# Tuning a minibinder against a Clostridium NUDIX hydrolase

The starting design was a helical minibinder of 64 residues, modelled against a NUDIX hydrolase from Clostridium.

Target sequence: MELWDAYNEKEIKVGIDLIRGEKIDEGLFHAVVVIIVCHEDGTYLLMQRDWNKSKFPGLWEAGASGCVLKSESFLEAAKRELLEETGIVSEEPKLIYSIINAEVNAFFKVFLCTCNIDKNNIVLPKGETIDFRWVSSKELINFIDSEYFINPSPKELKQYVMSNQ

Starting binder sequence: VIDLDDVKQTIIRFSYLVNEFGHRDPEARRLARKLAREVKDHPLFQAVVNNAEWVLSPDAGEQW

Structure prediction before any mutation:
Amino acid sequence: MELWDAYNEKEIKVGIDLIRGEKIDEGLFHAVVVIIVCHEDGTYLLMQRDWNKSKFPGLWEAGASGCVLKSESFLEAAKRELLEETGIVSEEPKLIYSIINAEVNAFFKVFLCTCNIDKNNIVLPKGETIDFRWVSSKELINFIDSEYFINPSPKELKQYVMSNQ
Amino acid sequence: VIDLDDVKQTIIRFSYLVNEFGHRDPEARRLARKLAREVKDHPLFQAVVNNAEWVLSPDAGEQW
């Protein structure tokens, strides 16, 4: 049983536990972190979801993502999910934008991790990811609209990548 | 035996349609029925079969 803190639309905790997979009452939100990974050479990391994932199997996402656990800070969640899904250790990913989506009872805290790792040194955890690829900013911009790509806020991601070419 | 490439393309298209147009999209629902029928009990695709069945159920909703 995975627990989440409940937040209101202003991102303030409301003292209620949410349970993953259960319906969330209107006006309550859980937090999701998204970690965009950019190498110092200007390329972005794409990860392919395992075919046995319950959500979006086989689709590609930019970097890592996951739900913020009960009593976990957004920064703690970003570091944890990044390490778990890619093997990348980052001490201080930077928050770059946030979005809210009432239709899915979630808000998304989008971080940037800048790294200089060996680009072949990506971990593919069994049951989570099955492939990775580093792509240029131009390639990413063109791929965001593809049916093979998933992101909670594709317009904001594209705007971010375009502004940082 | 099943065509794994066709199953994978069906999964991708189904996921795209649910994400873009919601669980009530007629083509998404057609693909959900296809997946639930064709890969039922396949050891590699049980999570997507469960999701396809959930999409078709009265309990379906939008989620991330």

Helix 1 supplied much of the binder's interface. Its K8, I11 and I12 gathered around target W51, Q9 hydrogen-bonded to target Y148, R13 formed a salt bridge with target E147, and S15 and N19 lay against target F56. In helix 3, A47 met target N52, while the binder's terminal W64 rested among target F56, V104, F108 and P152. All structures and binding effects described here were computed, and however plausible, none was measured.

## Trial 1: Position 47

Changing A to F at position 47 decreased predicted affinity. In helix 3, the alanine had sat against target N52 and S54, its backbone hydrogen-bonded to N52. The variant could not be placed reliably on the target, perhaps because a phenyl ring needed more room than this close approach allowed. The starting design remained the incumbent, the best so far.

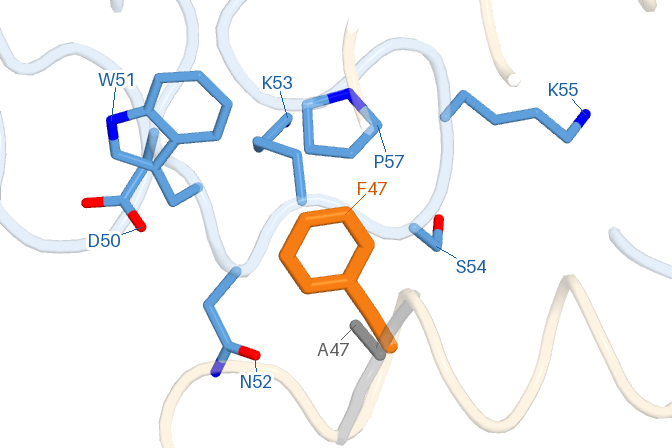
A to F at position 47 is overlaid on the earlier pose, with the old side chain gray, the new one orange and target residues, including N52 and S54, blue. Each close-up shows one of several predicted models, with close polar atoms joined by dashes; the text follows the consensus of the predictions, so the two can differ.

## Trial 2: Position 44

With L to Q at position 44, predicted binding was essentially unchanged. Both residues only grazed target W51 and N52 from a binder loop, which suggested that the side chain was too peripheral for its polarity to matter much. The change was not kept.

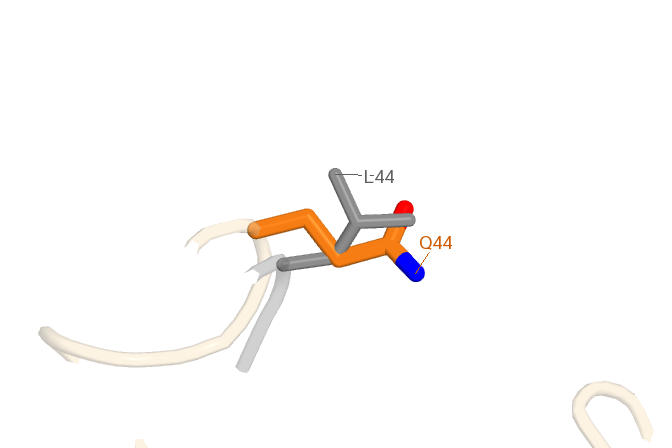
L to Q at position 44 is shown, with no target residue near enough to draw.

## Trial 3: Position 8

The change of K to L at position 8 scored below the incumbent. This helix 1 lysine had lain against target W51, and the leucine variant had no dependable binding geometry. Lysine can offer an indole ring both a long aliphatic stem and a positive charge, a combination that the shorter, branched leucine may have failed to replace.

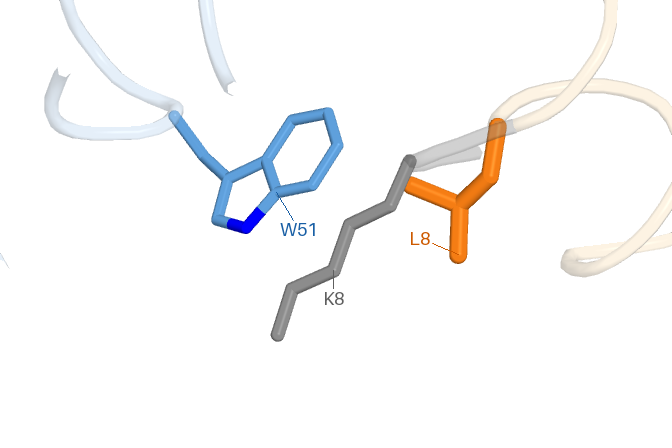
K to L at position 8 appears beside target W51.

## Trial 4: Position 44

Changing L to A at position 44 left the score about level. Alanine brushed target W51 and N52 as lightly as leucine had, so the larger side chain apparently contributed little. The starting design stayed in place.

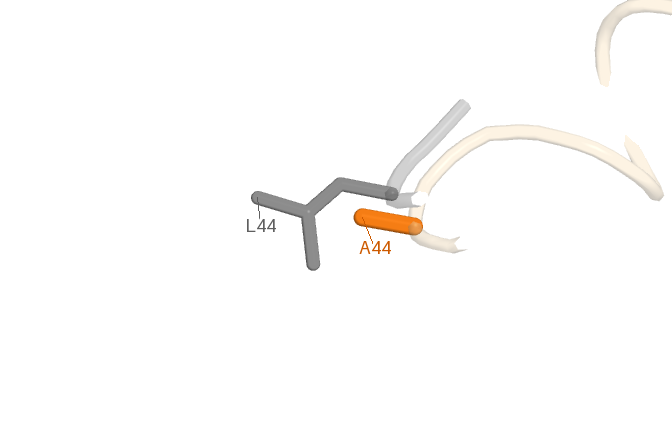
L to A at position 44 is shown without any target residue in drawing range.

## Trial 5: Position 19

Predicted affinity increased with N to Y at position 19. The tyrosine, on helix 1, kept asparagine's contacts with target F56 and I150 and added a hydrogen bond to the backbone of target N151. Its ring plausibly suited the hydrophobic patch while carrying a hydroxyl to the backbone beyond.

Elsewhere, binder S15 gained a hydrogen bond to the backbone of target P57, and binder F45 met target W51. Binder I12 exchanged target L59 and E147 for G58, while binder Q9 lost its bond to target Y148. This variant became the incumbent.

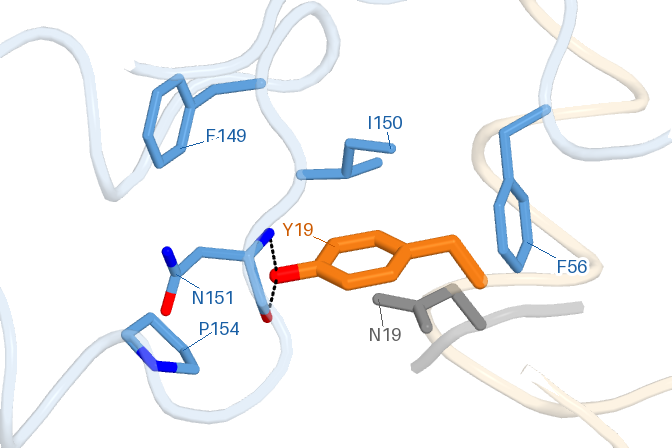
N to Y at position 19 is drawn with target F56, I150 and N151.

## Trial 6: Positions 44 and 58

The pairing of L to G at position 44 with P to A at position 58 was inferior by the score. In the incumbent, the backbone of L44 hydrogen-bonded to target N52, which glycine only skimmed. Binder position 58 had no lasting contact either way, but binder Q63 lost its hold on target G21. Both changes could have loosened their loops, and their effects could not be separated.

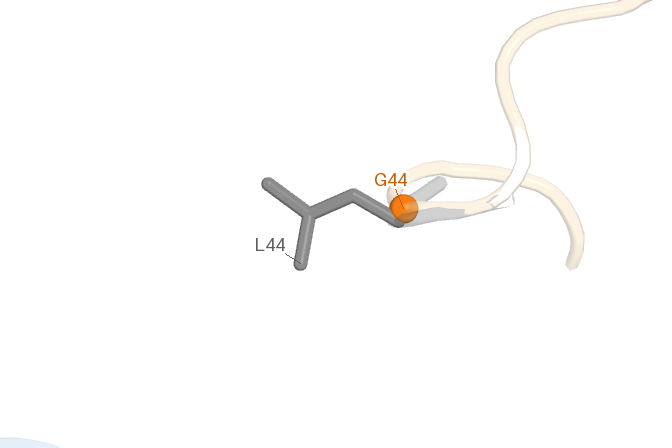
L to G at position 44 is shown, with no target residue close enough to include.

## Trial 7: Position 47

Changing A to G at position 47 made predicted binding much weaker. Alanine had nestled against target N52, and without its methyl group the binder's placement became uncertain. Glycine probably sacrificed both packing and helix stability. Together with the phenylalanine result, this pointed to a preference for a small side chain.

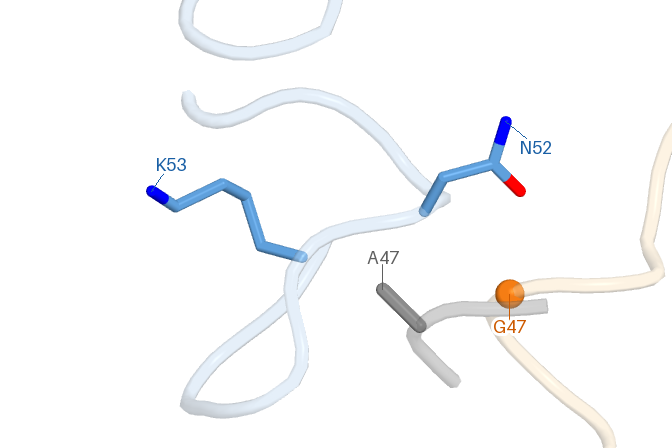
A to G at position 47 appears near target N52 and K53.

## Trial 8: Position 19

The variant with Y to K at position 19 scored far below the incumbent. Lysine still reached target F56 and I150, but the hydrogen bond to target N151 disappeared, as did that between binder S15 and target P57. A flexible, charged chain seemed a poor substitute for a rigid ring on this hydrophobic patch.

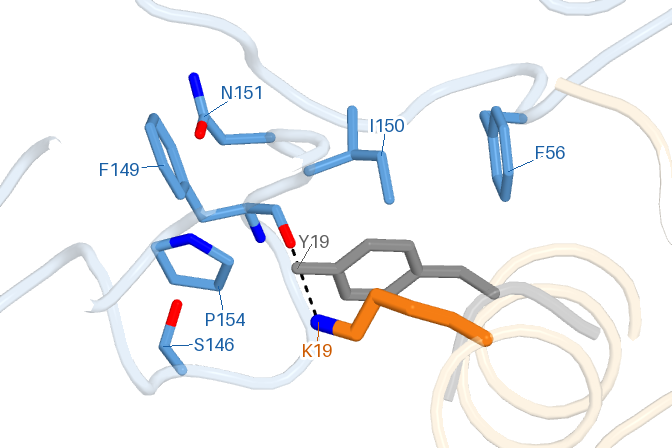
Y to K at position 19 is shown among target F56, I150 and N151.

## Trial 9: Positions 19 and 64

Together, Y to W at position 19 and W to F at position 64 sharply decreased predicted affinity. Binder Y19 had bonded to target N151, and binder W64 had touched target V32, F56, F108, N151 and P152. No trustworthy arrangement emerged for the variant. Keeping both positions aromatic was not sufficient, although neither change could be blamed alone.

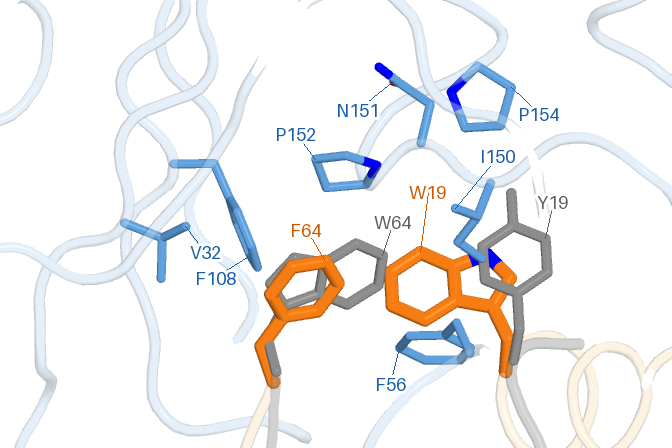
Y to W at position 19 and W to F at position 64 are drawn with target V32, F56, F108 and N151.

## Trial 10: Position 8

With K to T at position 8, the design was far inferior by the score. Replacing the lysine that had rested on target W51 again left the complex poorly defined. Threonine, like leucine, lacks lysine's reach and charge, and its low helix propensity may have added to the cost.

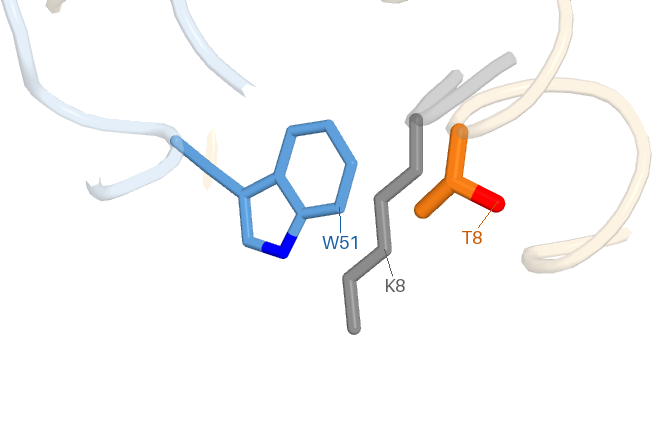
K to T at position 8 is shown next to target W51.

## Trial 11: Positions 16 and 64

Predicted binding was weaker after Y to H at position 16 and W to F at position 64. On helix 1, histidine preserved the contact with target E147 and added a hydrogen bond to its backbone, but binder R13 lost its salt bridge to that residue. At the terminus, phenylalanine sustained none of tryptophan's contacts. The smaller ring was a plausible cause, though this trial did not isolate it.

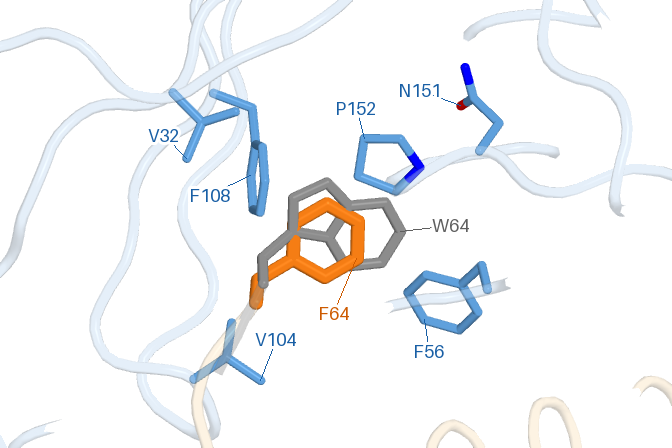
W to F at position 64 appears with target V32, F56, V104, F108 and P152.

## Trial 12: Position 19

Changing Y to F at position 19 greatly decreased predicted affinity. Only the hydroxyl was removed, yet the model no longer settled on a convincing complex. This suggested that tyrosine's hydrogen bond to the backbone of target N151 mattered alongside its ring. That was not a full explanation, since the starting asparagine had supported a defined complex without the bond.

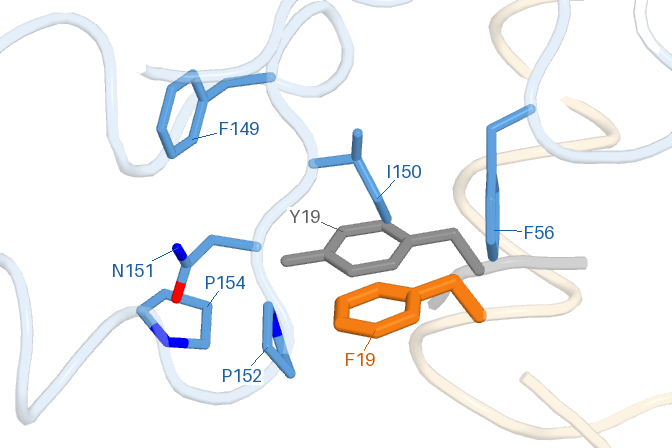
Y to F at position 19 is drawn beside target F56, I150 and N151.

## Trial 13: Position 61

The change of G to V at position 61 scored far above the incumbent. Glycine, in the binder's final loop, had made no persistent contact, whereas valine leaned against target K23. Binder Q63 traded packing against target G21 for target W4, and binder W64 exchanged target V32 for V104. Valine may have both covered the lysine's aliphatic stem and restrained a flexible tail. It was carried forward with Y19.

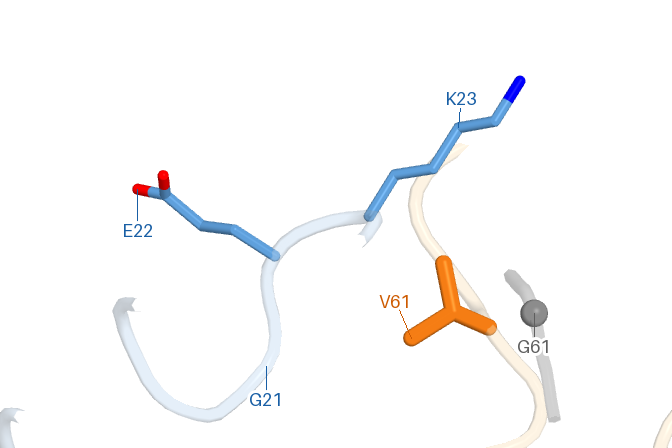
G to V at position 61 is shown with target G21, E22 and K23.

## Trial 14: Positions 20 and 29

Combining E to K at position 20 with R to Q at position 29 made predicted binding stronger. These positions, in helices 1 and 2, had no consistent contact with the target before or after, so contacts did not explain the gain. An altered charge distribution was one possibility. Both changes entered the incumbent, with their separate contributions unknown.

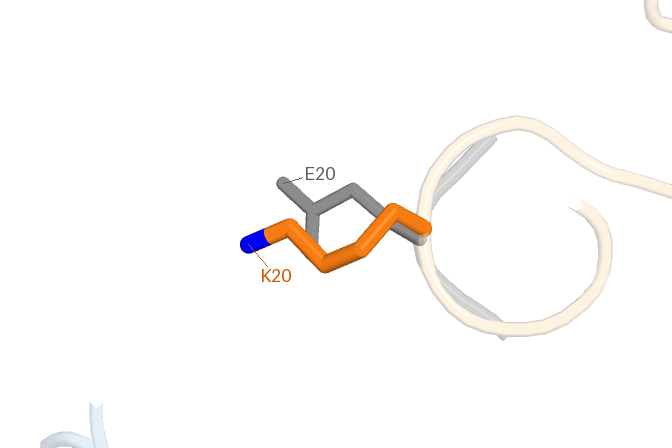
E to K at position 20 is shown, with the target too distant to draw.

## Trial 15: Position 46

Predicted affinity decreased with Q to M at position 46. The backbone of this loop glutamine had hydrogen-bonded to target N52, whereas methionine made only glancing contact. Binder W64 also lost touch with target I150. Because methionine has the same backbone groups, the effect was probably indirect, through the shape of the loop.

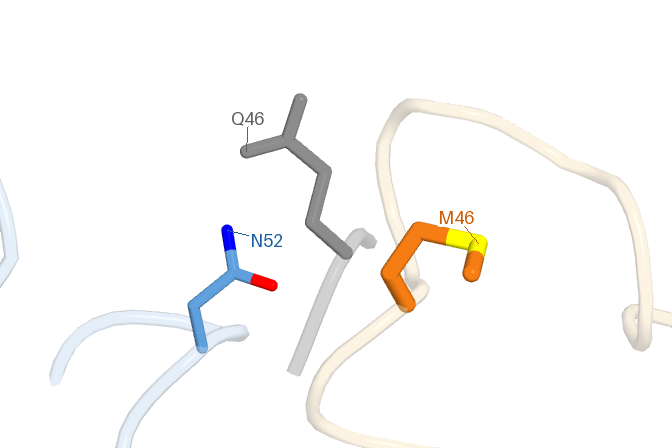
Q to M at position 46 appears beside target N52.

## Trial 16: Positions 12 and 59

A variant carrying I to F at position 12 and D to A at position 59 scored far below the incumbent. On helix 1, phenylalanine retained target W51, G58 and Y148 and added L59, while binder loop position 59 stayed at the fringe of target G21. Binder V48 gained contacts with target N52 and P57, but binder F45 parted from target W51. The larger ring may have disturbed the fit, although loss of the aspartate could also have been responsible.

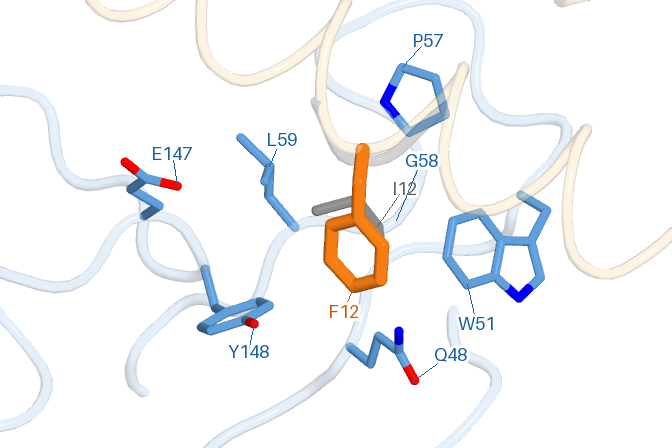
I to F at position 12 is drawn among target W51, G58, L59 and Y148.

## Trial 17: Position 63

The change of Q to T at position 63 was inferior by the score. From the binder's tail, glutamine had touched target W4, hydrogen-bonded to the backbones of target G21 and E22, and bonded through its own backbone to target K55. Threonine offered only a hydrogen bond to K55 and was presumably too short to span the site.

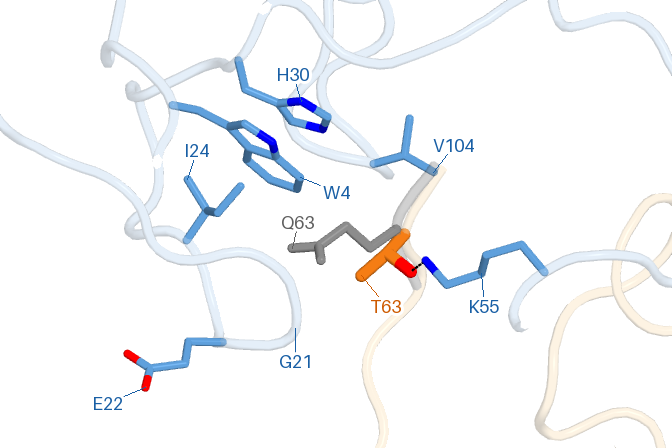
Q to T at position 63 is shown with target W4, G21, E22 and K55.

## Trial 18: Positions 19 and 47

Predicted binding was far weaker with Y to Q at position 19 and A to G at position 47. Glutamine kept target I150 but lost target F56 and the bond to N151. Glycine preserved the backbone hydrogen bond to target N52 without alanine's packing. The glycine change had been costly alone in an earlier incumbent, so glutamine's share was unclear.

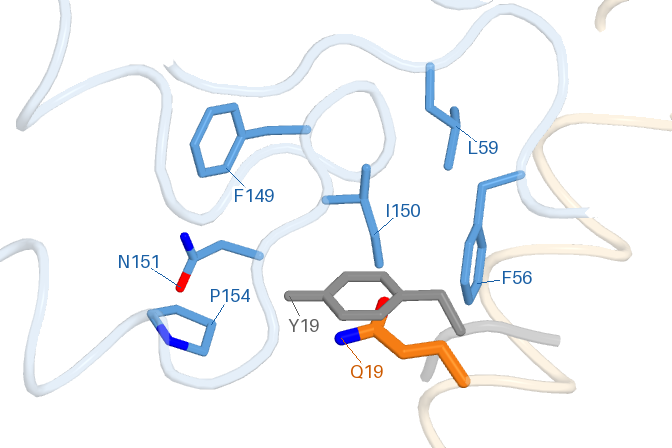
Y to Q at position 19 appears near target F56, I150 and N151.

## Trial 19: Position 15

Changing S to Y at position 15 decreased predicted affinity steeply. The helix 1 serine had fitted against target F56, P57 and L59 and hydrogen-bonded to the backbone of P57. Tyrosine lost that bond and the L59 contact, while binder I11, I12 and V18 separated from target P57, G58 and F56, respectively. The bulky ring probably wedged the helix away from the surface.

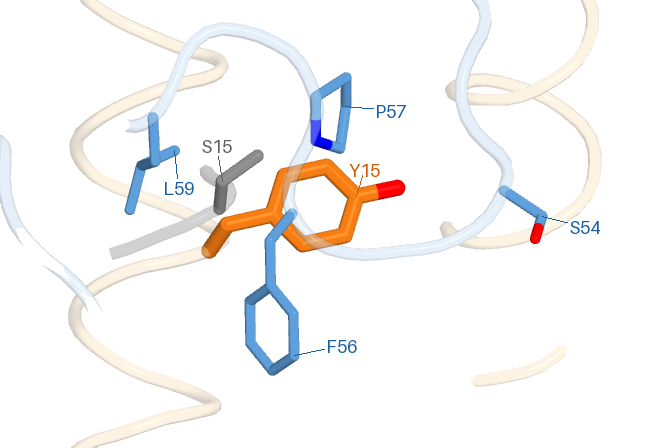
S to Y at position 15 is drawn with target S54, F56, P57 and L59.

## The resulting design and what the target favored

The best design overall was the incumbent from trial 14, which scored far above the start. It carried N to Y at position 19, E to K at position 20, R to Q at position 29 and G to V at position 61.

Final binder sequence: VIDLDDVKQTIIRFSYLVYKFGHRDPEAQRLARKLAREVKDHPLFQAVVNNAEWVLSPDAVEQW

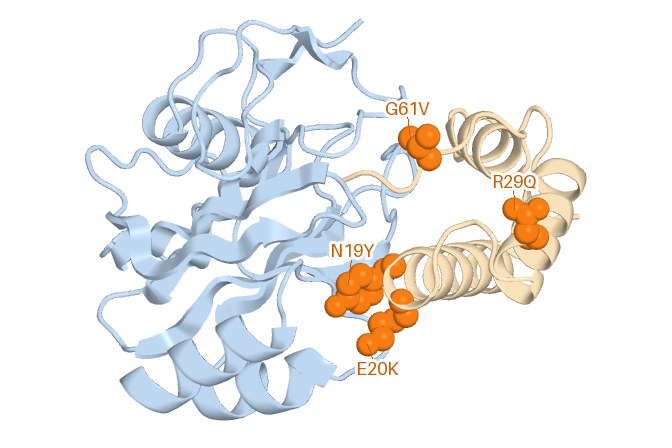
The whole final complex is shown with the target pale blue, the binder pale orange and the side chains that differ from the start as orange spheres.

Along binder helix 1, the predictions favored lysine at position 8 beside target W51, a small hydrogen-bonding serine at 15 beside target P57, and tyrosine at 19 to cover target F56 and I150 while reaching the backbone of N151. Binder I11 and I12 supplied further packing, and R13 a salt bridge to target E147. Near target N52, alanine was preferred at binder position 47 and glutamine at 46, whereas 44 tolerated glutamine or alanine in the starting design.

In the binder's tail, the predictions favored valine at 61 against target K23 and a long polar glutamine at 63. Tryptophan at 64 appeared to suit the hydrophobic site around target F56 and F108, although it was replaced only in paired changes. Away from the interface, binder K20 and Q29 were favored as a pair.

The changes to avoid, by these predictions, were large rings at the close approaches of positions 15 and 47, glycine at 47, shorter branched residues at 8 and 63, and removal of the tyrosine hydroxyl at 19.